Biochemist: The target is a ketosteroid isomerase-related protein from Haladaptatus, possibly a single domain of it: MNSEVVVRGYYDAIDAHDYETFEGLLTPDVVHERPDRTIEGRETLVTFMRDDRPNKQTTHEISEVAENGAKAVVEGRLLDSDGEQLFAFEDEFSIADGRIAKIRTRTR

The starting minibinder is: SQFVRGIVRLVRKGLPRFREFLKEKLREFYREEYGIDLTEEELDEVVEELKNEKVVARLYENPKWREFFINVLINFH

Here is the predicted structure of the unmutated complex.
Amino acid sequence: MNSEVVVRGYYDAIDAHDYETFEGLLTPDVVHERPDRTIEGRETLVTFMRDDRPNKQTTHEISEVAENGAKAVVEGRLLDSDGEQLFAFEDEFSIADGRIAKIRTRTR
Amino acid sequence: SQFVRGIVRLVRKGLPRFREFLKEKLREFYREEYGIDLTEEELDEVVEELKNEKVVARLYENPKWREFFINVLINFH
């Protein structure tokens, strides 16, 4: 599967609150390294996205996807419900067997 | 900065789940950095101050406050 399709699907599923699709994009042992902590495991990451975010009325606007083999680097910004930027981010994805195995996030 | 403006807009919106999340994070931050256990009323006062862009911009110059704000906002991602 094309890495760009997988990573765009990741953001689309989050923004659509489609957690079944979101879960299907992840390996069971996915790791999400973030500025505040590391989230380990598909169930934990799905629970975070579905239940734990303090605001889910957001949109990921993607400005660039750069693929290289099993990796994809995404630059984008998170928008609030009014379309105003909350922050810019860079996510580095590692893909295994067409599913996301690792995400490293930093703020830009 | 764009980040400071984003923080201020979010705090001004006053979304209930975010407001409670922010107050809990502030409680933790004050305990860890200053040794102070803020009351609910004091947390409400701090949240009101964070609606002021000049206040947030000044706090953002402090590395510990900058880390605090990043750690709050990343939970939307």

Where does it sit?

Structural biologist: Across target strands bearing Arg34, Phe87, Phe89 and Asp91, and loops around Asp36, Pro54 and Asp80 to Glu84. The binder mainly uses its first, second and fifth helices and its C-terminal residue. All structures and outcomes here are computed predictions, unverified by measurement.

Biochemist: True or false: the Leu15→His variant binds less tightly than the starting design.

Structural biologist: False; predicted binding is roughly equal. In this binder loop, leucine grazes target Asn55 and histidine rests against it, to no clear advantage.

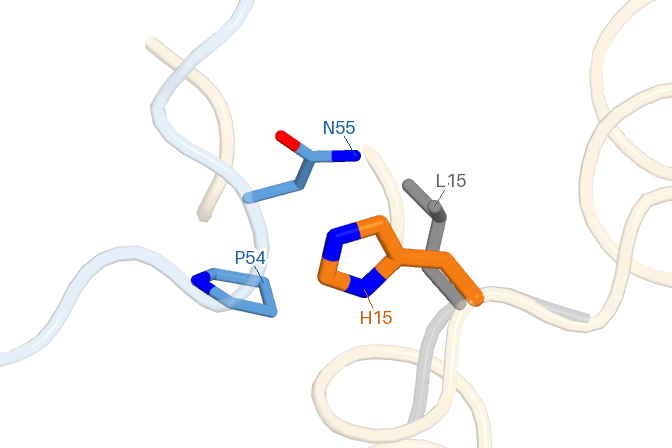
Leu15→His near target Pro54 and Asn55, with the old side chain gray, the new one orange and target residues blue. In every panel, a dashed line is a polar contact in that particular model; the text follows the consensus of the predictions, so the two can differ.

Biochemist: Does Arg17→Asn hurt binding?

Structural biologist: No, predicted binding is essentially unchanged. In the binder's second helix, arginine hydrogen-bonds to the backbone of target Asp51. The shorter asparagine only brushes target Pro54, so that bond seems dispensable.

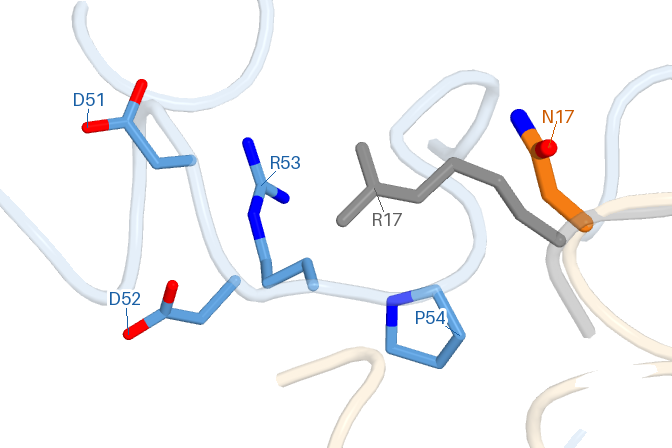
Arg17→Asn beside target Asp51 to Pro54.

Biochemist: Characterise the effect of Arg17→Glu.

Structural biologist: Neutral in the model. Glutamate also gives up that bond and just skims target Pro54. Even reversing the charge is tolerated.

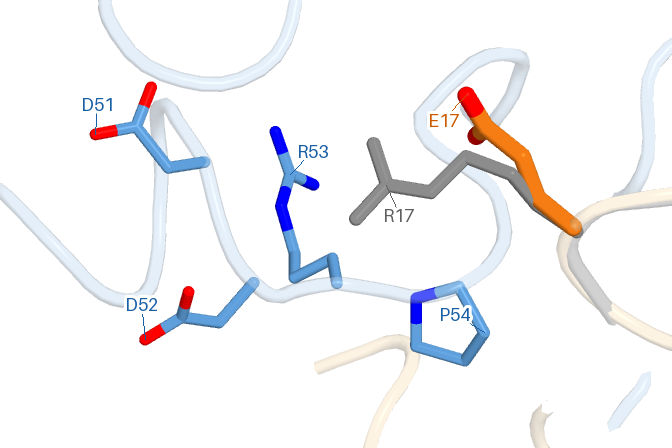
Arg17→Glu beside target Asp51 to Pro54.

Biochemist: Is Phe3→Leu + Phe21→Val + Asn75→His a neutral change?

Structural biologist: No, it is predicted to be severely detrimental. Originally, binder Phe3 lies against target Phe87, binder Phe21 against target Pro54, and binder Asn75 hydrogen-bonds to target Asp36. The variant cannot be placed reliably on the target, and no single replacement can be blamed.

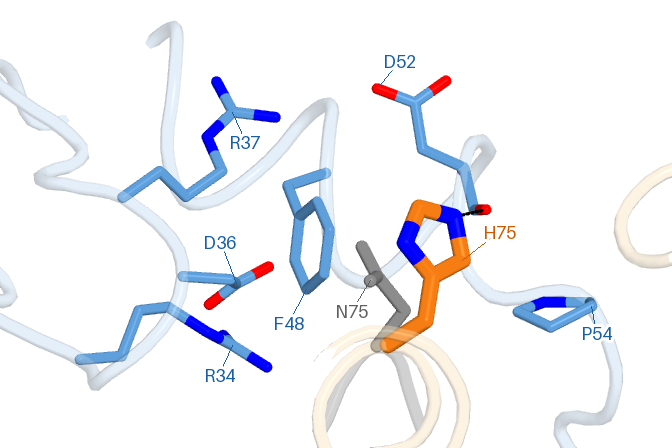
Asn75→His with target Asp36, Arg37, Phe48 and Pro54.

Biochemist: Does Phe76→Thr help or hurt?

Structural biologist: It helps predicted binding, making this the best design so far. In the fifth helix, phenylalanine touches target Pro54, Asn55, Thr58 and Leu86; threonine keeps only Asn55. However, binder Phe18 gains a backbone-to-backbone hydrogen bond with target Pro54, and binder Phe3 reaches target Thr107. Removing the ring may let the binder settle better.

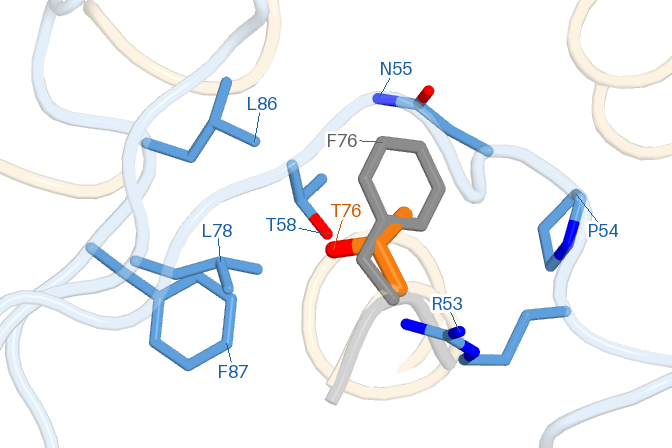
Phe76→Thr among target Pro54, Asn55, Thr58 and Leu86.

Biochemist: With Thr76 carried forward, say whether Ile74→Leu hurts or helps.

Structural biologist: Neither, by prediction. Both hydrogen-bond through their backbone to target Arg34 and nestle against target Pro35 and Phe87. Leucine trades target Asp36 for Thr107. Binder His77 gains a backbone bond to target Arg34 while binder Asn75 loses its bond to target Asp36, so the shifts may cancel.

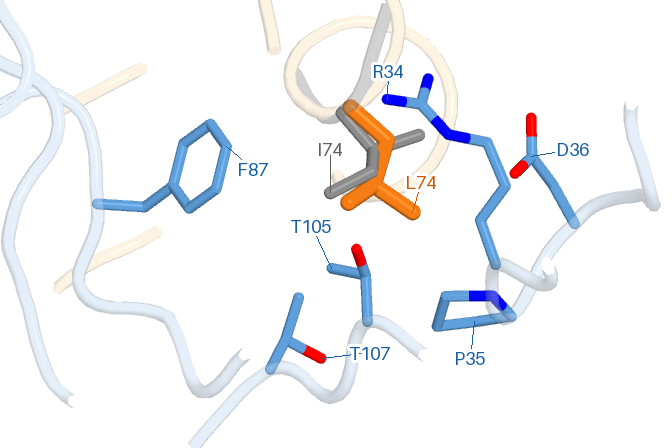
Ile74→Leu near target Arg34, Pro35, Asp36, Phe87 and Thr107.

Biochemist: True or false: Leu10→Met binds less tightly than the best design so far.

Structural biologist: False; the two are expected to bind about equally. Either hydrophobic side chain reaches from the first helix to target Asn55 and Leu86.

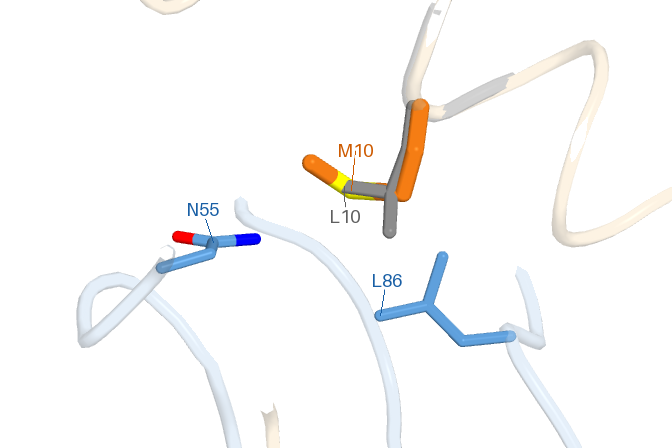
Leu10→Met against target Asn55 and Leu86.

Biochemist: Does Lys13→Arg + Phe21→Val + Asn75→Ala hurt binding?

Structural biologist: Yes, predicted binding suffers greatly. Arginine keeps lysine's hydrogen bond to target Ser81 and shifts its salt bridge from target Asp82 to Asp80. Valine still touches target Pro54, but alanine cannot hydrogen-bond to target Asp36, and binder Phe18 loses its backbone bond. Both triple variants so far carry Val21 and lack Asn75, which casts suspicion on those changes without separating them.

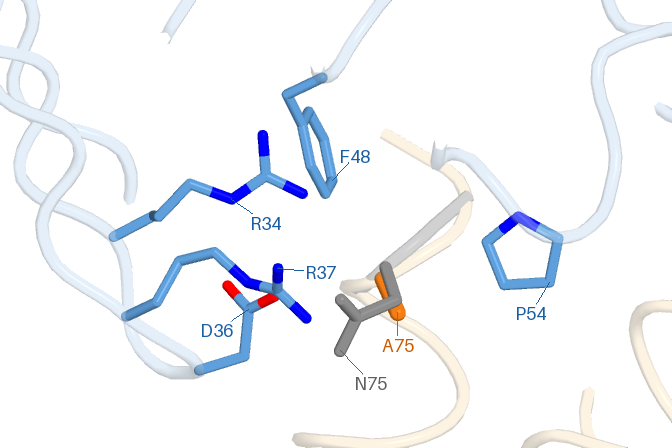
Asn75→Ala with target Asp36, Arg37, Phe48 and Pro54.

Biochemist: Characterise the effect of Lys13→Tyr.

Structural biologist: Predicted binding is about the same. Lysine engages target Asp80, Ser81 and Asp82, whereas tyrosine makes no lasting contact. Binder Arg9 picks up a salt bridge to target Asp82, perhaps compensating.

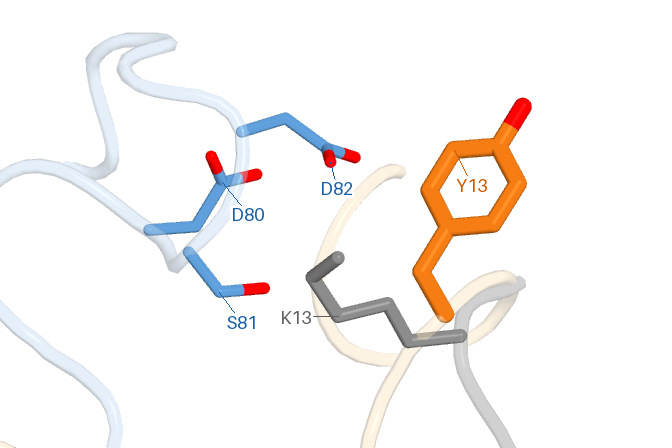
Lys13→Tyr beside target Asp80, Ser81 and Asp82.

Biochemist: Is Asn75→Arg a neutral change?

Structural biologist: Yes, computed to be neutral. The hydrogen bond to target Asp36 becomes a salt bridge, and arginine adds contact with target Phe48. It also brings positive charge close to target Arg37, which may offset those gains.

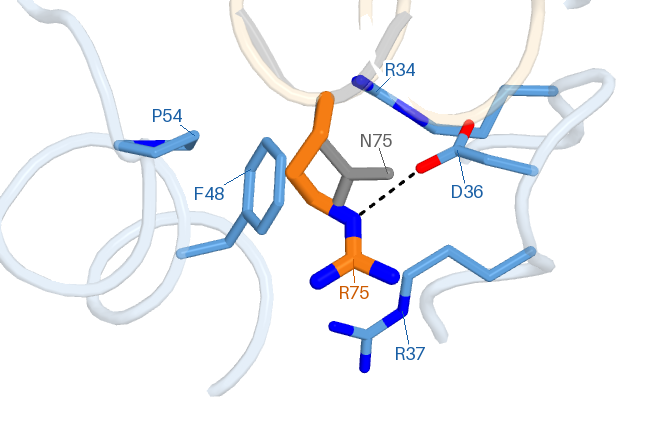
Asn75→Arg near target Asp36, Arg37 and Phe48.

Biochemist: Does Arg9→Ile help or hurt?

Structural biologist: It helps in the model, and becomes the best design so far. In the first helix, arginine forms salt bridges with target Asp80 and Glu84. Isoleucine still touches both and adds target Leu86, while binder Lys13 and Arg5 take over the bridges to Asp80 and Glu84, respectively. The likely benefit is hydrophobic packing with the charge pairing preserved.

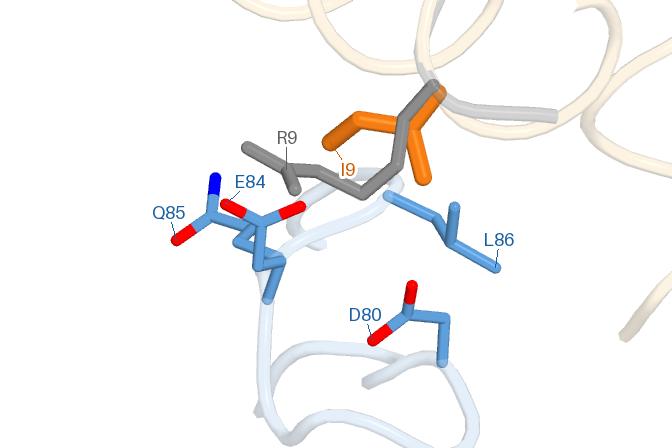
Arg9→Ile among target Asp80, Glu84 and Leu86.

Biochemist: Keeping Ile9, say whether Val11→Ala + Asn71→Leu + His77→Lys hurts or helps.

Structural biologist: It helps predicted binding, so all three carry forward. Binder position 11 has no persistent target contact either way, and position 71 stays against target Asp36. At the C-terminus, histidine's hydrogen bonds to target His60 and Asp91 give way to lysine's packing against His60 and salt bridge with Asp91. Both residues touch target Phe87, Phe89 and Thr105. The bridge is a plausible explanation, but no variant isolates it.

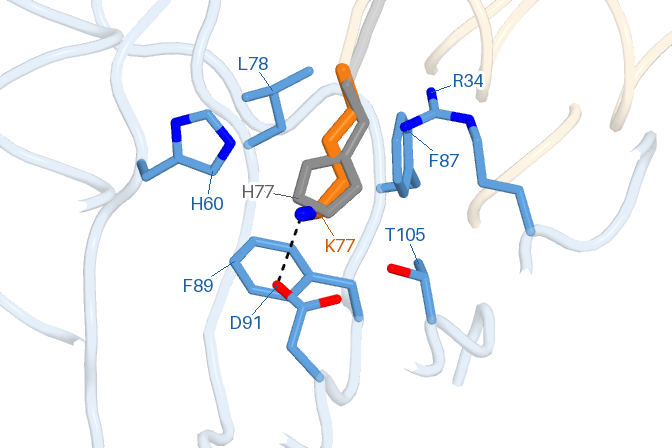
His77→Lys among target His60, Phe87, Phe89, Asp91 and Thr105.

Biochemist: True or false: Asn75→Tyr binds less tightly than the best design so far.

Structural biologist: True, it is predicted to bind less tightly. Asparagine now hydrogen-bonds to target Asp36 and Arg37. Tyrosine loses those bonds, though it lies against target Phe48 and Pro54. Since arginine is tolerated here, lost polar pairing seems a likelier cause than size alone.

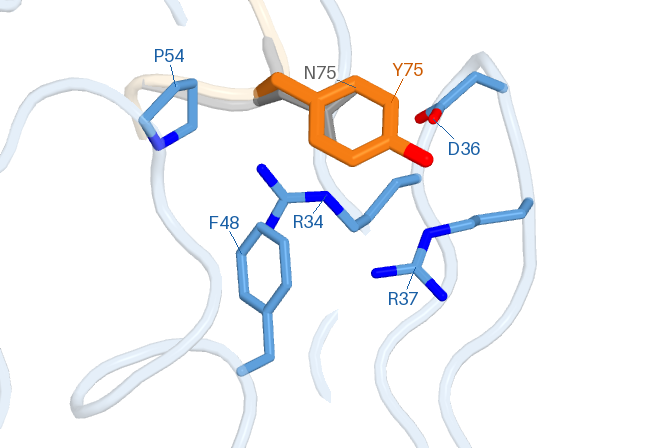
Asn75→Tyr near target Asp36, Arg37, Phe48 and Pro54.

Biochemist: Does Gln2→Tyr hurt binding?

Structural biologist: No, modelled binding barely changes. Near the binder's N-terminus, glutamine hydrogen-bonds to target Gln85 and the backbones of target Ala88 and Arg108, while tyrosine finds no stable partner. The contacts don't explain why this costs so little.

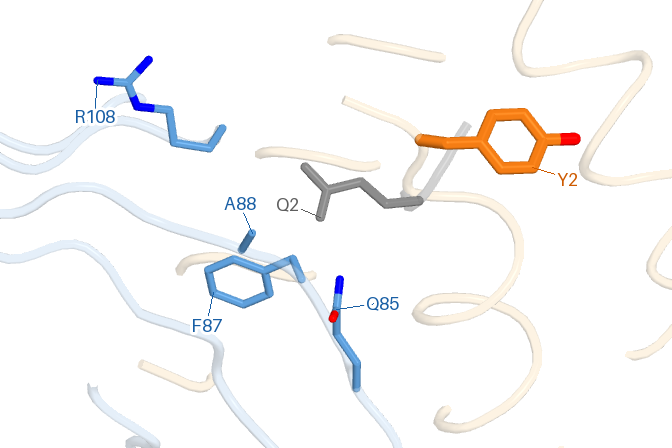
Gln2→Tyr near target Gln85, Ala88 and Arg108.

Biochemist: Characterise the effect of Arg17→Gln.

Structural biologist: Neutral, by prediction. Glutamine keeps the bond to target Asp51's backbone, adds one to target Arg53's, and replaces a like-charge approach to target Lys56 with a hydrogen bond. As with asparagine and glutamate, this position seems to have little influence.

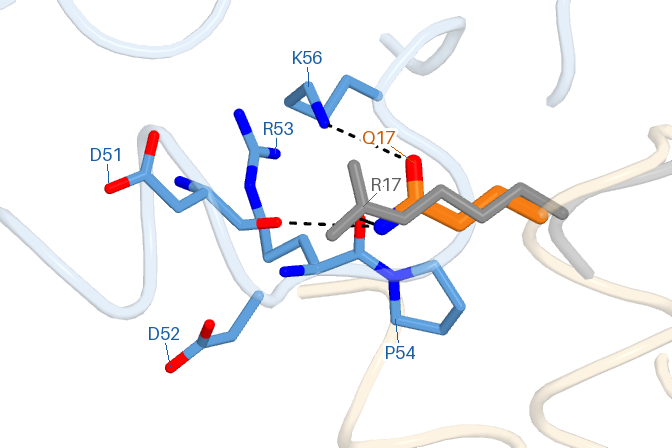
Arg17→Gln beside target Asp51, Arg53, Pro54 and Lys56.

Biochemist: Is Ile9→Phe a neutral change?

Structural biologist: No, it is predicted to be detrimental. Phenylalanine retains isoleucine's neighbours, target Asp80, Glu84 and Leu86, and reaches target Asp82, but binder Leu15 loses contact with target Gln57. The ring may be too bulky for this acidic loop.

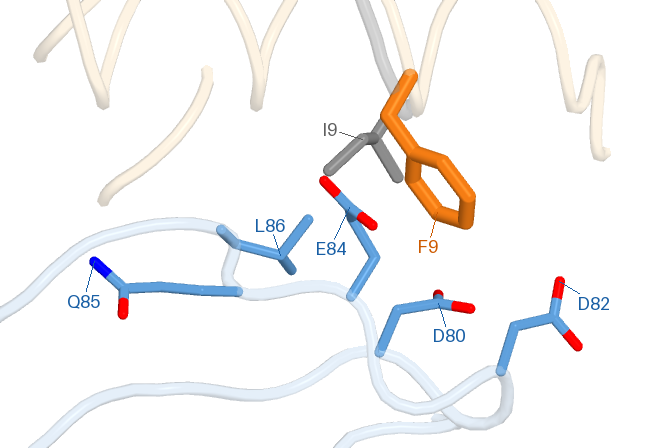
Ile9→Phe among target Asp80, Asp82, Glu84 and Leu86.

Biochemist: Which design is best overall?

Structural biologist: The one carrying Arg9→Ile + Val11→Ala + Asn71→Leu + Phe76→Thr + His77→Lys. It is predicted to bind far better than the start, with a confidently modelled interface: SQFVRGIVILARKGLPRFREFLKEKLREFYREEYGIDLTEEELDEVVEELKNEKVVARLYENPKWREFFILVLINTK

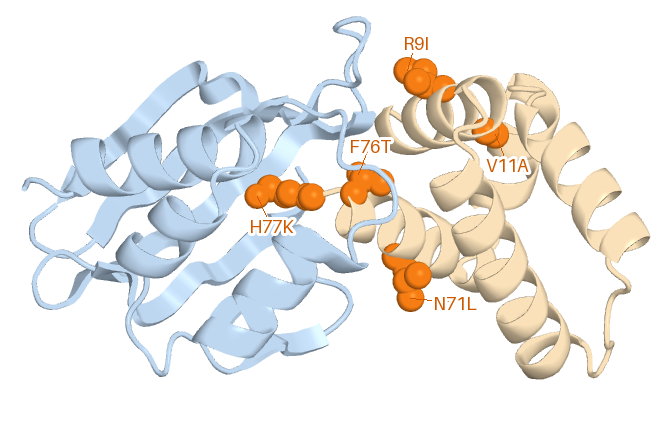
The final complex, with the target pale blue, the binder pale orange and side chains that differ from the start as orange spheres.

Biochemist: What does this target want from a binder?

Structural biologist: The predictions favor a compact hydrophobic residue at binder position 9, against target Leu86, with positive neighbours serving the acidic loop. At binder 76, they prefer small threonine to phenylalanine. Binder 75 suits asparagine or arginine, able to pair with target Asp36, and binder 74 suits isoleucine or leucine against target Pro35 and Phe87. Lysine at binder 77, facing target Asp91, is favored in combination with Ala11 and Leu71.

Binder positions 2, 10, 13, 15 and 17 tolerate the single replacements tried. The predictions argue against phenylalanine at 9 and tyrosine at 75 and, more tentatively, against shrinking binder Phe3 or Phe21, which lie against target Phe87 and Pro54, respectively.